Biochemist: The target is an FAD-binding oxidoreductase from Bdellovibrionota, possibly just one domain of it: MRVKIKKLWPVIAGLFLFFAIQPAKASDTSLKNFESDYCTYFPEGTLEKPDLWKSCCFDHDLRYWFGGSSADMLMADNKLRNCVTQKAGSFYGNLMYYGVRAGHFSPVKNERKWSWGWNFERAFKPLDPQEKKIINHALNELNLDREYLKAFKKFYSL

The starting minibinder is: MKEKIKKKLEKTLKALEEAAKIGEETGEYDFYFLKVKREDGKLIVNFFGNEWEAKPEHEEYVKMAAKLLIEFLRIYVKELLKRLEKQ

Structure prediction before any mutation:
């Protein structure tokens, strides 16, 4: 005697569809591990001083990792310009600045674009308190210079 | 060997100097991997084979980025040539 499963199949299929279309709840909202290749596709210094502004690119990479609003991105790009200008003069500062700004407007794929560290496609918006908690914890694990980290956290009100 | 590299760099430097001169006069660039050209009122960018139309509000960033890249390459190639001659 064969059990009639026809009446159960719609229920079982509905359960599978329910699980399959369950929204990917951001209950696991997280930042990927930070990685820096410093000045990707750009020089890190001059031929005479090949690492002259490497630290400027590192700071910029940190800001791009967790992102923020479009105003935060412009501020990060201006901080890059100012950092390179202080170390090497305005020509190199502007080179780096206009390079990253023009890169935002191109269709060229960039895996390190603004807000790349989040495990979801993040819109341009202010960092919220939950995100700041995640960022603060992740920064503490990066073994950064203490004075640098203190100033960095102060800037973001972390 | 060394002479071949020097001649290639000298040719590259001449091309960069020409691109910089035209870029300063016109705001357009045509150099190997980088083209920035006005076509039918639109600014068309080609960068390493990737071609797109710059939006009007982005054109100043594109032109300045191209200008500074060409100038950087001129400085870089001049310094390489200087180092080759000092050996």
């Amino acid at each position: 005697m064969r059990v009639k499963i026809k009446k159960l199949w719609p229920v079982i299929a509905g359960l599978f569809l329910f699980f399959a279309i369950q929204p990917a709840k951001a209950s696991d909202t997280s930042l990927k591990n930070f990685e820096s290749d410093y000045c990707t596709y750009f020089p890190e210094g001059t031929l005479e001083k090949p690492d002259l502004w490497k630290s400027c690119c590192f700071d910029h990479d940190l800001r791009y990792w967790f992102g923020g609003s479009s105003a935060d991105m412009l501020m990060a790009d201006n901080k890059l310009r100012n950092c390179v200008t202080q170390k090497a003069g305005s020509f190199y500062g502007n080179l780096m600045y206009y390079g990253v700004r023009a890169g935002h407007f191109s269709p060229v794929k960039n895996e390190r674009k603004w807000s790349w560290g989040w495990n979801f496609e993040r819109a341009f918006k202010p960092l919220d308190p939950q995100e700041k908690k995640i960022i603060n914890h992740a920064l503490n694990e990066l073994n950064l210079d203490r004075e640098y980290l203190k100033a960095f956290k102060k800037f973001y009100s972390l | 060997m060394k002479e071949k590299i020097k001649k290639k760099l000298e040719k590259t430097l001449k091309a960069l100097e020409e691109a910089a001169k035209i870029g300063e006069e016109t705001g357009e660039y045509d150099f190997y991997f980088l083209k920035v050209k006005r076509e039918d009122g639109k600014l068309i960018v080609n960068f390493f084979g990737n071609e797109w139309e710059a939006k009007p509000e982005h054109e100043e960033y594109v032109k300045m980025a191209a200008k500074l890249l060409i100038e950087f390459l001129r400085i870089y190639v001049k310094e390489l040539l200087k180092r080759l001659e000092k050996q």

Structural biologist: All the structures and binding outcomes here are computational predictions, and none has been measured.

Biochemist: Is the binder mutant E71S with E79M deleterious to binding?

Structural biologist: Yes, it is predicted to be severely deleterious. Both positions lie on the binder's second helix. S71 still meets target F91, and M79 keeps target L47 while removing a negative charge near target E48. That sounds helpful, but the binder shifts and its L80 loses contact with L47. Either substitution could be responsible, and the starting design stays.

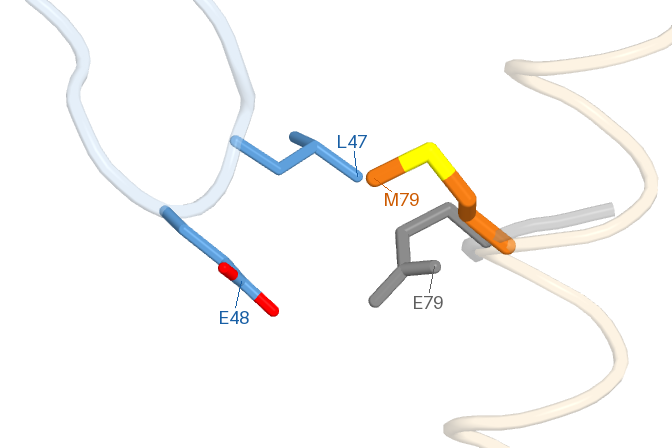
Binder substitution E79M beside target L47 and E48, with the old side chain gray, the new one orange and target residues blue. These views use one predicted model apiece and draw its polar contacts as dashes; the text counts only contacts that most of the models share.

Biochemist: Does L68M with E71L cost us anything in binding?

Structural biologist: Yes, some predicted binding is lost, so neither is kept. Binder L68, on the second helix, lies against target F91, N94, L95 and Y98, whereas methionine no longer reaches Y98. L71 retains target F91. Branched leucine may fill the space at 68 better than flexible methionine, though the paired change clouds that inference.

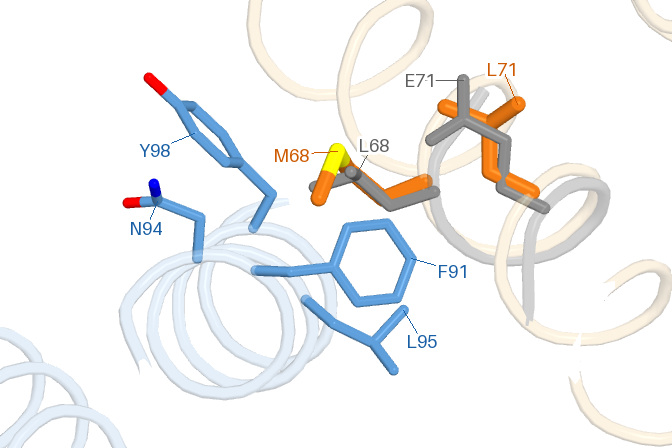
Binder L68M and E71L with target F91, N94, L95 and Y98.

Biochemist: True or false: A65P with Y76W would outperform the best design so far.

Structural biologist: False, it is expected to underperform. On the second helix, P65 adds target A102 to its Y98 contact, and W76 adds target P43 to L47. Binder E60 also gains a hydrogen bond to target Y98, while binder Y61 loses target Y97. The added contacts don't explain the decline, but proline may strain the helix.

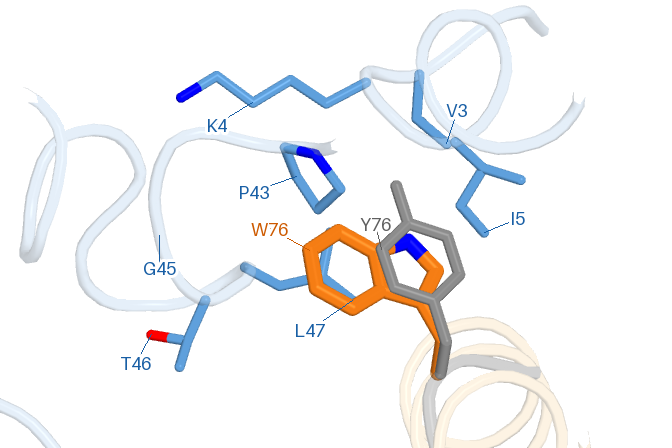
Binder Y76W near target P43, G45, T46 and L47, with the old binder laid onto the new pose.

Biochemist: How does Y61F with L80N alter the interaction?

Structural biologist: The predicted interaction is greatly diminished, with no reliable placement of the binder. In the starting design's second helix, Y61 rests against target Y97, Y98, R101 and F105, and L80 against target L47. The mutant removes a hydroxyl at one site and makes the other polar, and I can't separate those effects.

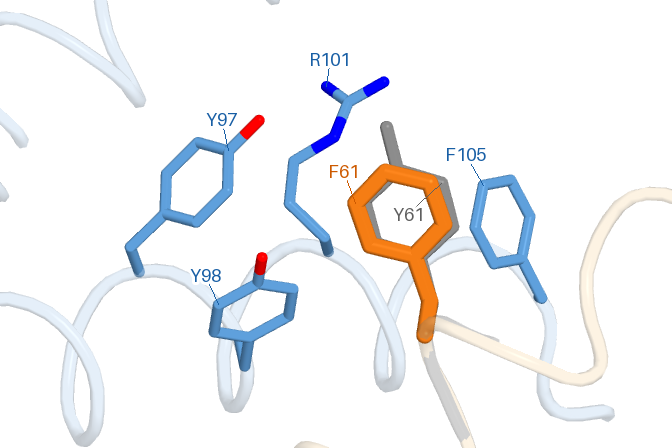
Binder Y61F laid onto the earlier pose, with target Y97, Y98, R101 and F105.

Biochemist: Is Y61F deleterious when paired with H58L?

Structural biologist: Yes, strongly so in the prediction, and again the binding arrangement is uncertain. Binder H58, also on the second helix, originally meets target F105, and leucine takes away its polar ring. Suspicion falls on Y61F because both mutants share it, but it never appears alone. The starting design stands.

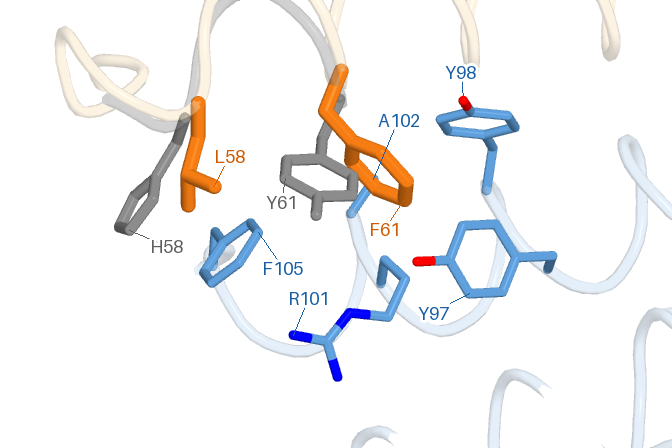
Binder Y61F and H58L laid onto the earlier pose, with target Y97, Y98, R101, A102 and F105.

Biochemist: Does F48L with Y61I cost us any binding?

Structural biologist: No, it gains predicted binding and becomes the best design so far. Binder F48, in a loop, has no steady partner, but leucine there reaches target Y41. I61 gives up target Y97 and Y98, keeps R101 and F105, and adds A102. Binder W52 also gains a hydrogen bond to the backbone of target F105. The smaller hydrophobic side chains may let this region settle more snugly, though the credit belongs to the pair.

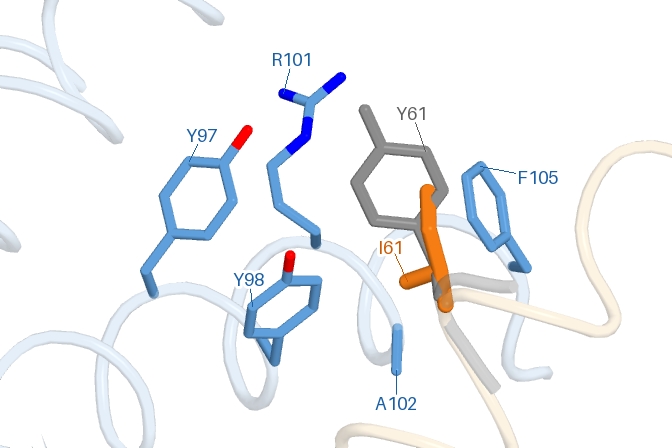
Binder Y61I among target Y97, Y98, R101, A102 and F105.

Biochemist: True or false: adding E71G and E79T would improve on that design.

Structural biologist: False, the mutant is predicted to bind less well. Binder E71 leans on target F91, presumably through the carbon portion of its side chain, and glycine hardly grazes that ring. Glycine also tends to loosen helices. T79 keeps target L47 and removes the charge near target E48. Neither is carried forward.

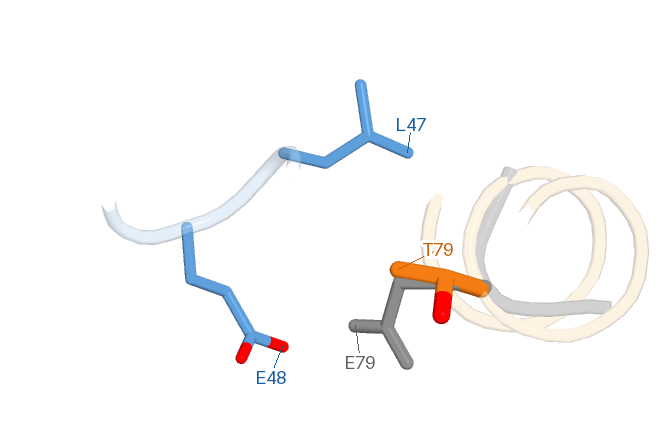
Binder E79T beside target L47 and E48.

Biochemist: What does M64Q with E79T do to the interaction?

Structural biologist: It leaves the computed interaction about the same, so the best design so far stays. On the second helix, Q64 lies against target Y98 as methionine does, and binder I61 picks up Y98 too. T79 again holds target L47. Position 64 seems to tolerate a polar side chain of similar length.

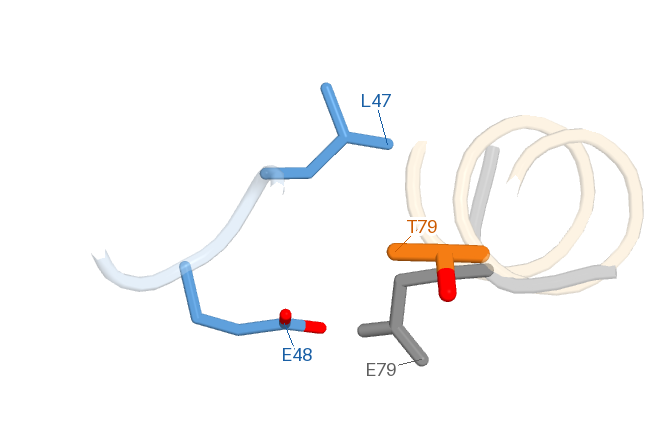
Target L47 and E48 around binder substitution E79T.

Biochemist: Is L69F with E71M deleterious?

Structural biologist: Yes, it is modelled as deleterious. Binder L69, on the second helix, only brushes target L95, while phenylalanine reaches target F42. M71 stays against target F91. These contacts don't account for the loss, although this is another weaker mutant that replaces binder E71.

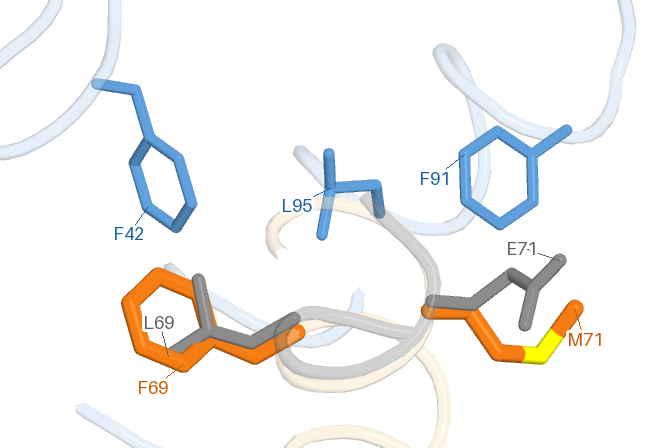
Binder E71M and L69F with target F42, F91 and L95.

Biochemist: Is there a cost to E79T with K86A?

Structural biologist: No cost; predicted binding holds, without a gain to carry forward. T79 keeps target L47, and neither lysine nor alanine at 86, near the binder's end, steadily touches the target. With E79T in two neutral mutants, removing that charge seems insufficient for a gain, and E71G looks the likelier cause of the earlier loss with E79T.

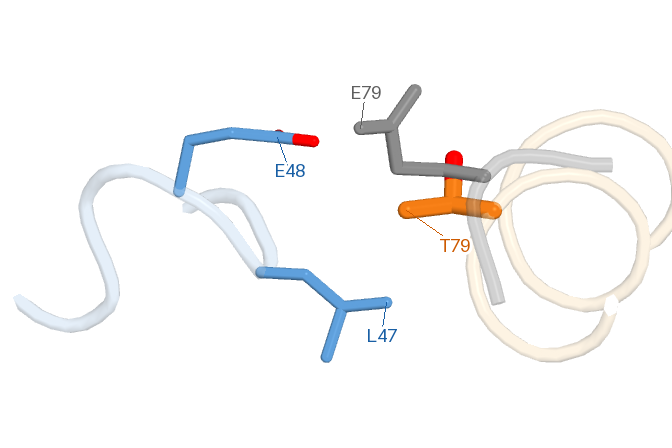
The binder's E79T substitution next to target L47 and E48.

Biochemist: True or false: Y32E with L69I would outperform the best design so far.

Structural biologist: True, it is predicted to outperform it, and both substitutions join F48L and Y61I. The binder shifts, and I69 rests on target F42 where leucine only skims target L95. Binder loop position 32 has no steady contact before or after. Isoleucine's shape may suit this spot, but F69 also reaches F42 in a weaker mutant, and an indirect effect of Y32E remains possible.

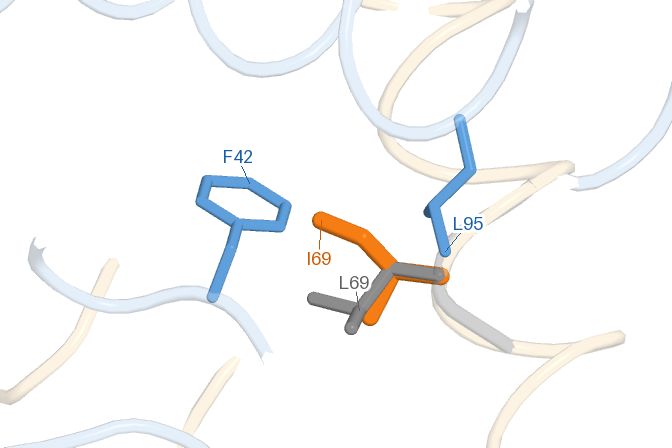
Binder L69I with target F42 and L95, the old binder laid onto the new pose.

Biochemist: How does K11R with L68K change the interaction?

Structural biologist: The modelled interaction is sharply diminished. Position 11, on the binder's first helix, has no steady contact either way. K68 keeps target F91 and L95 but loses leucine's contacts with N94 and Y98, and the binder moves. The likely problem is a charge placed in a largely hydrophobic patch, where it must shed water.

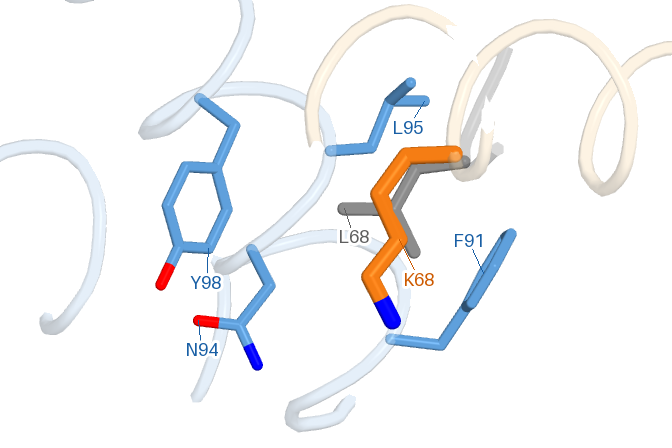
Binder L68K among target F91, N94, L95 and Y98.

Biochemist: Is I69V with Y76H harmful to binding?

Structural biologist: Yes, it is predicted to be harmful. Valine is a carbon shorter than isoleucine and loses target F42, leaving only a glancing contact with target L95. H76 still meets target L47, but with a smaller, more polar ring, and the pose changes. Reduced hydrophobic coverage at either site could explain the result.

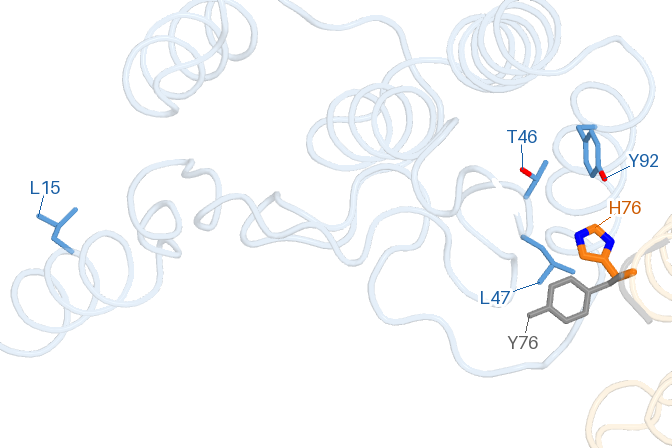
Binder Y76H with target L15, T46, L47 and Y92.

Biochemist: Do we give up any binding with K11W and E79I?

Structural biologist: Yes, computed binding falls, and both are set aside. W11, like lysine, finds no steady partner. I79 retains target L47 and removes the charge near target E48, while the binder repositions. The contacts offer no clear cause, but a more hydrophobic residue at 79 evidently doesn't guarantee a gain.

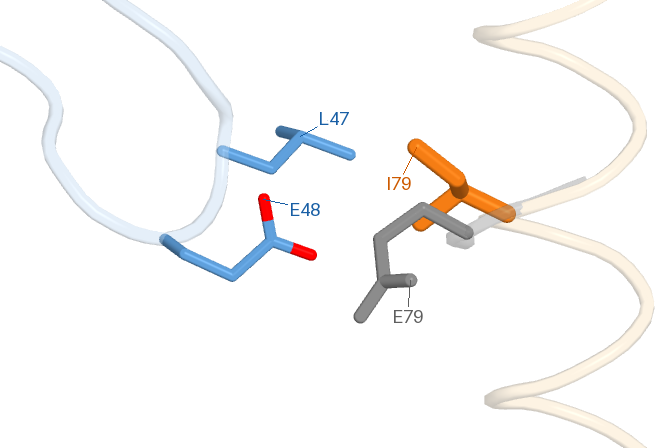
Binder E79I beside target L47 and E48.

Biochemist: True or false: W52T with A65N would beat the best design so far.

Structural biologist: False, it is expected to fall far short, with no trustworthy bound arrangement. W52, on the binder's fourth strand, normally covers target S106 and P107 and hydrogen-bonds to the F105 backbone, and threonine is probably too short to do the same. Binder A65 sits against target Y98, where a larger, polar asparagine may fit poorly. Either could be to blame.

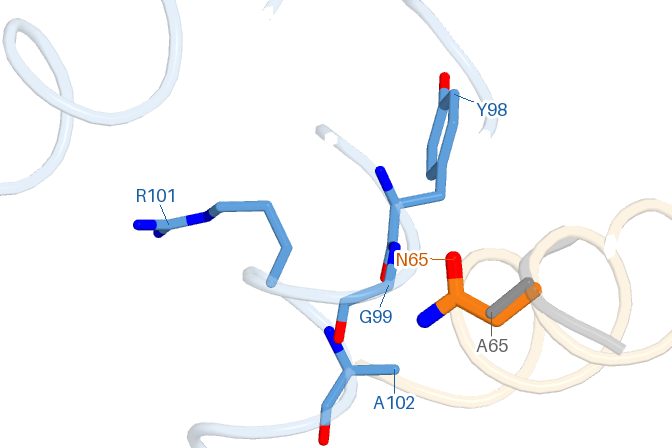
Binder A65N laid onto the earlier pose, with target Y98, G99, R101 and A102.

Biochemist: Is I69D with E71K deleterious?

Structural biologist: Yes, the prediction is severely deleterious, and the binder cannot be placed with confidence. Aspartate brings a charge to where I69 meets target F42, and lysine reverses the binder's charge beside target F91. Burying a carboxylate against an aromatic ring is plausibly costly, though E71K may contribute as well.

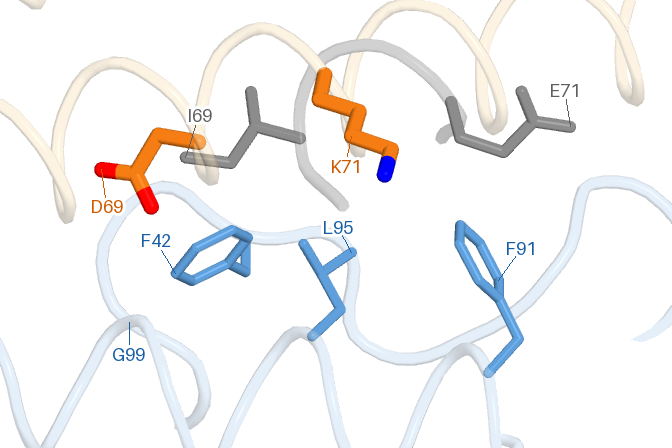
Binder I69D and E71K with target F42, F91, L95 and G99.

Biochemist: Does V77T with E79A cost us anything?

Structural biologist: No, predicted binding improves, and both are carried forward. Position 77, on the second helix, has no steady target contact as valine or threonine. A79 keeps target L47 without glutamate's charge near target E48, and the binder shifts. Methionine, threonine and isoleucine also remove that charge in mutants that gain nothing, so alanine's small size or helix preference may matter, or V77T may act indirectly.

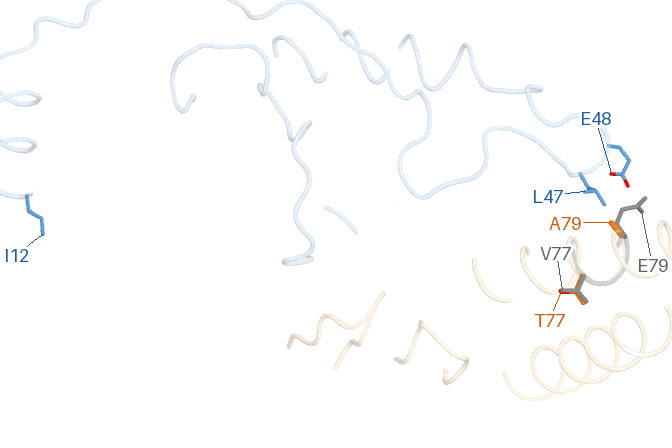
Binder E79A and V77T with target I12, L47 and E48.

Biochemist: State how Y76F with L80F alters the interaction.

Structural biologist: The predicted interaction is diminished, so neither is kept. Both binder positions touch target L47 before and after, which leaves the loss unexplained by contacts. The tyrosine hydroxyl may be useful, or a ring at 80 may fit less comfortably than leucine.

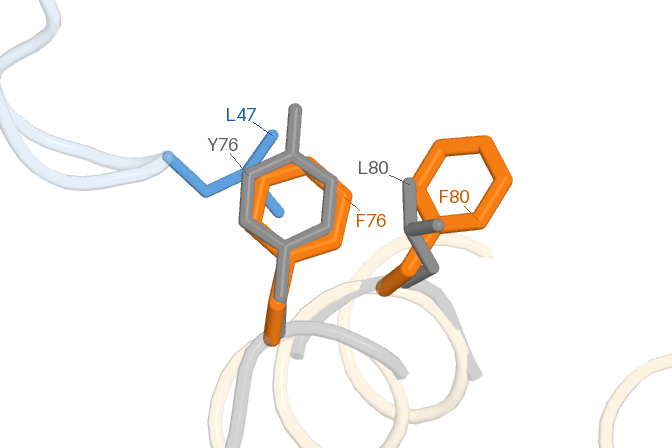
Binder Y76F and L80F around target L47.

Biochemist: Which design is best overall?

Structural biologist: The one carrying Y32E, F48L, Y61I, L69I, V77T and E79A. It is predicted to bind far better than the start, with a confidently modelled interface. Its sequence is: MKEKIKKKLEKTLKALEEAAKIGEETGEYDFEFLKVKREDGKLIVNFLGNEWEAKPEHEEIVKMAAKLIIEFLRIYTKALLKRLEKQ

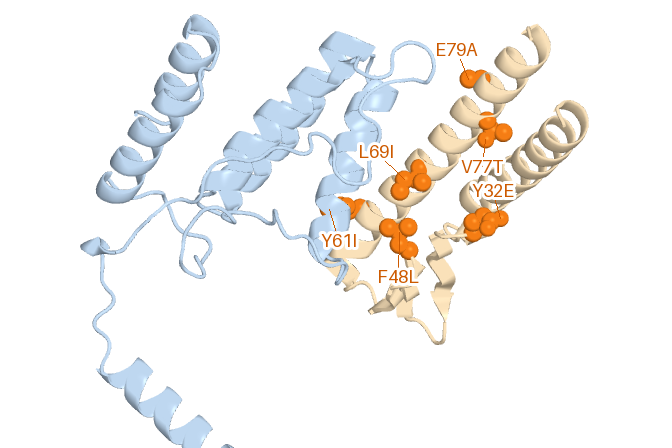
The whole final complex, with the target pale blue, the binder pale orange and side chains that differ from the start as orange spheres.

Biochemist: What does this target want from a binder?

Structural biologist: The predictions favor a mostly hydrophobic helix face laid across the target's helical surface and neighboring loops. At its center, binder L68 and F72 share target F91 and L95, with F72 also reaching P43 and Y92. Binder E71 and I75 flank target F91, and binder M64 and a small A65 meet target Y98, with glutamine apparently tolerated at 64.

At one end, they favor a branched aliphatic I61 against target R101, A102 and F105, with binder H58 also on F105. The large ring of binder W52 covers target S106 and P107 and bonds to the F105 backbone, while binder N50 meets target V108 and binder L48 meets target Y41. At the other end, binder Y76, L80, R83 and a small, uncharged A79 surround target L47. Isoleucine is favored at binder position 69, although its contact with target F42 is not a steady feature of the final model.

The predictions argue against charges at binder positions 68 and 69, proline or asparagine at 65, phenylalanine at 61 and shrinking W52. They also favor leaving E71, Y76 and L80 alone, since every mutant replacing one of them fares worse. All these substitutions come in pairs, so each preference at a single position remains an inference.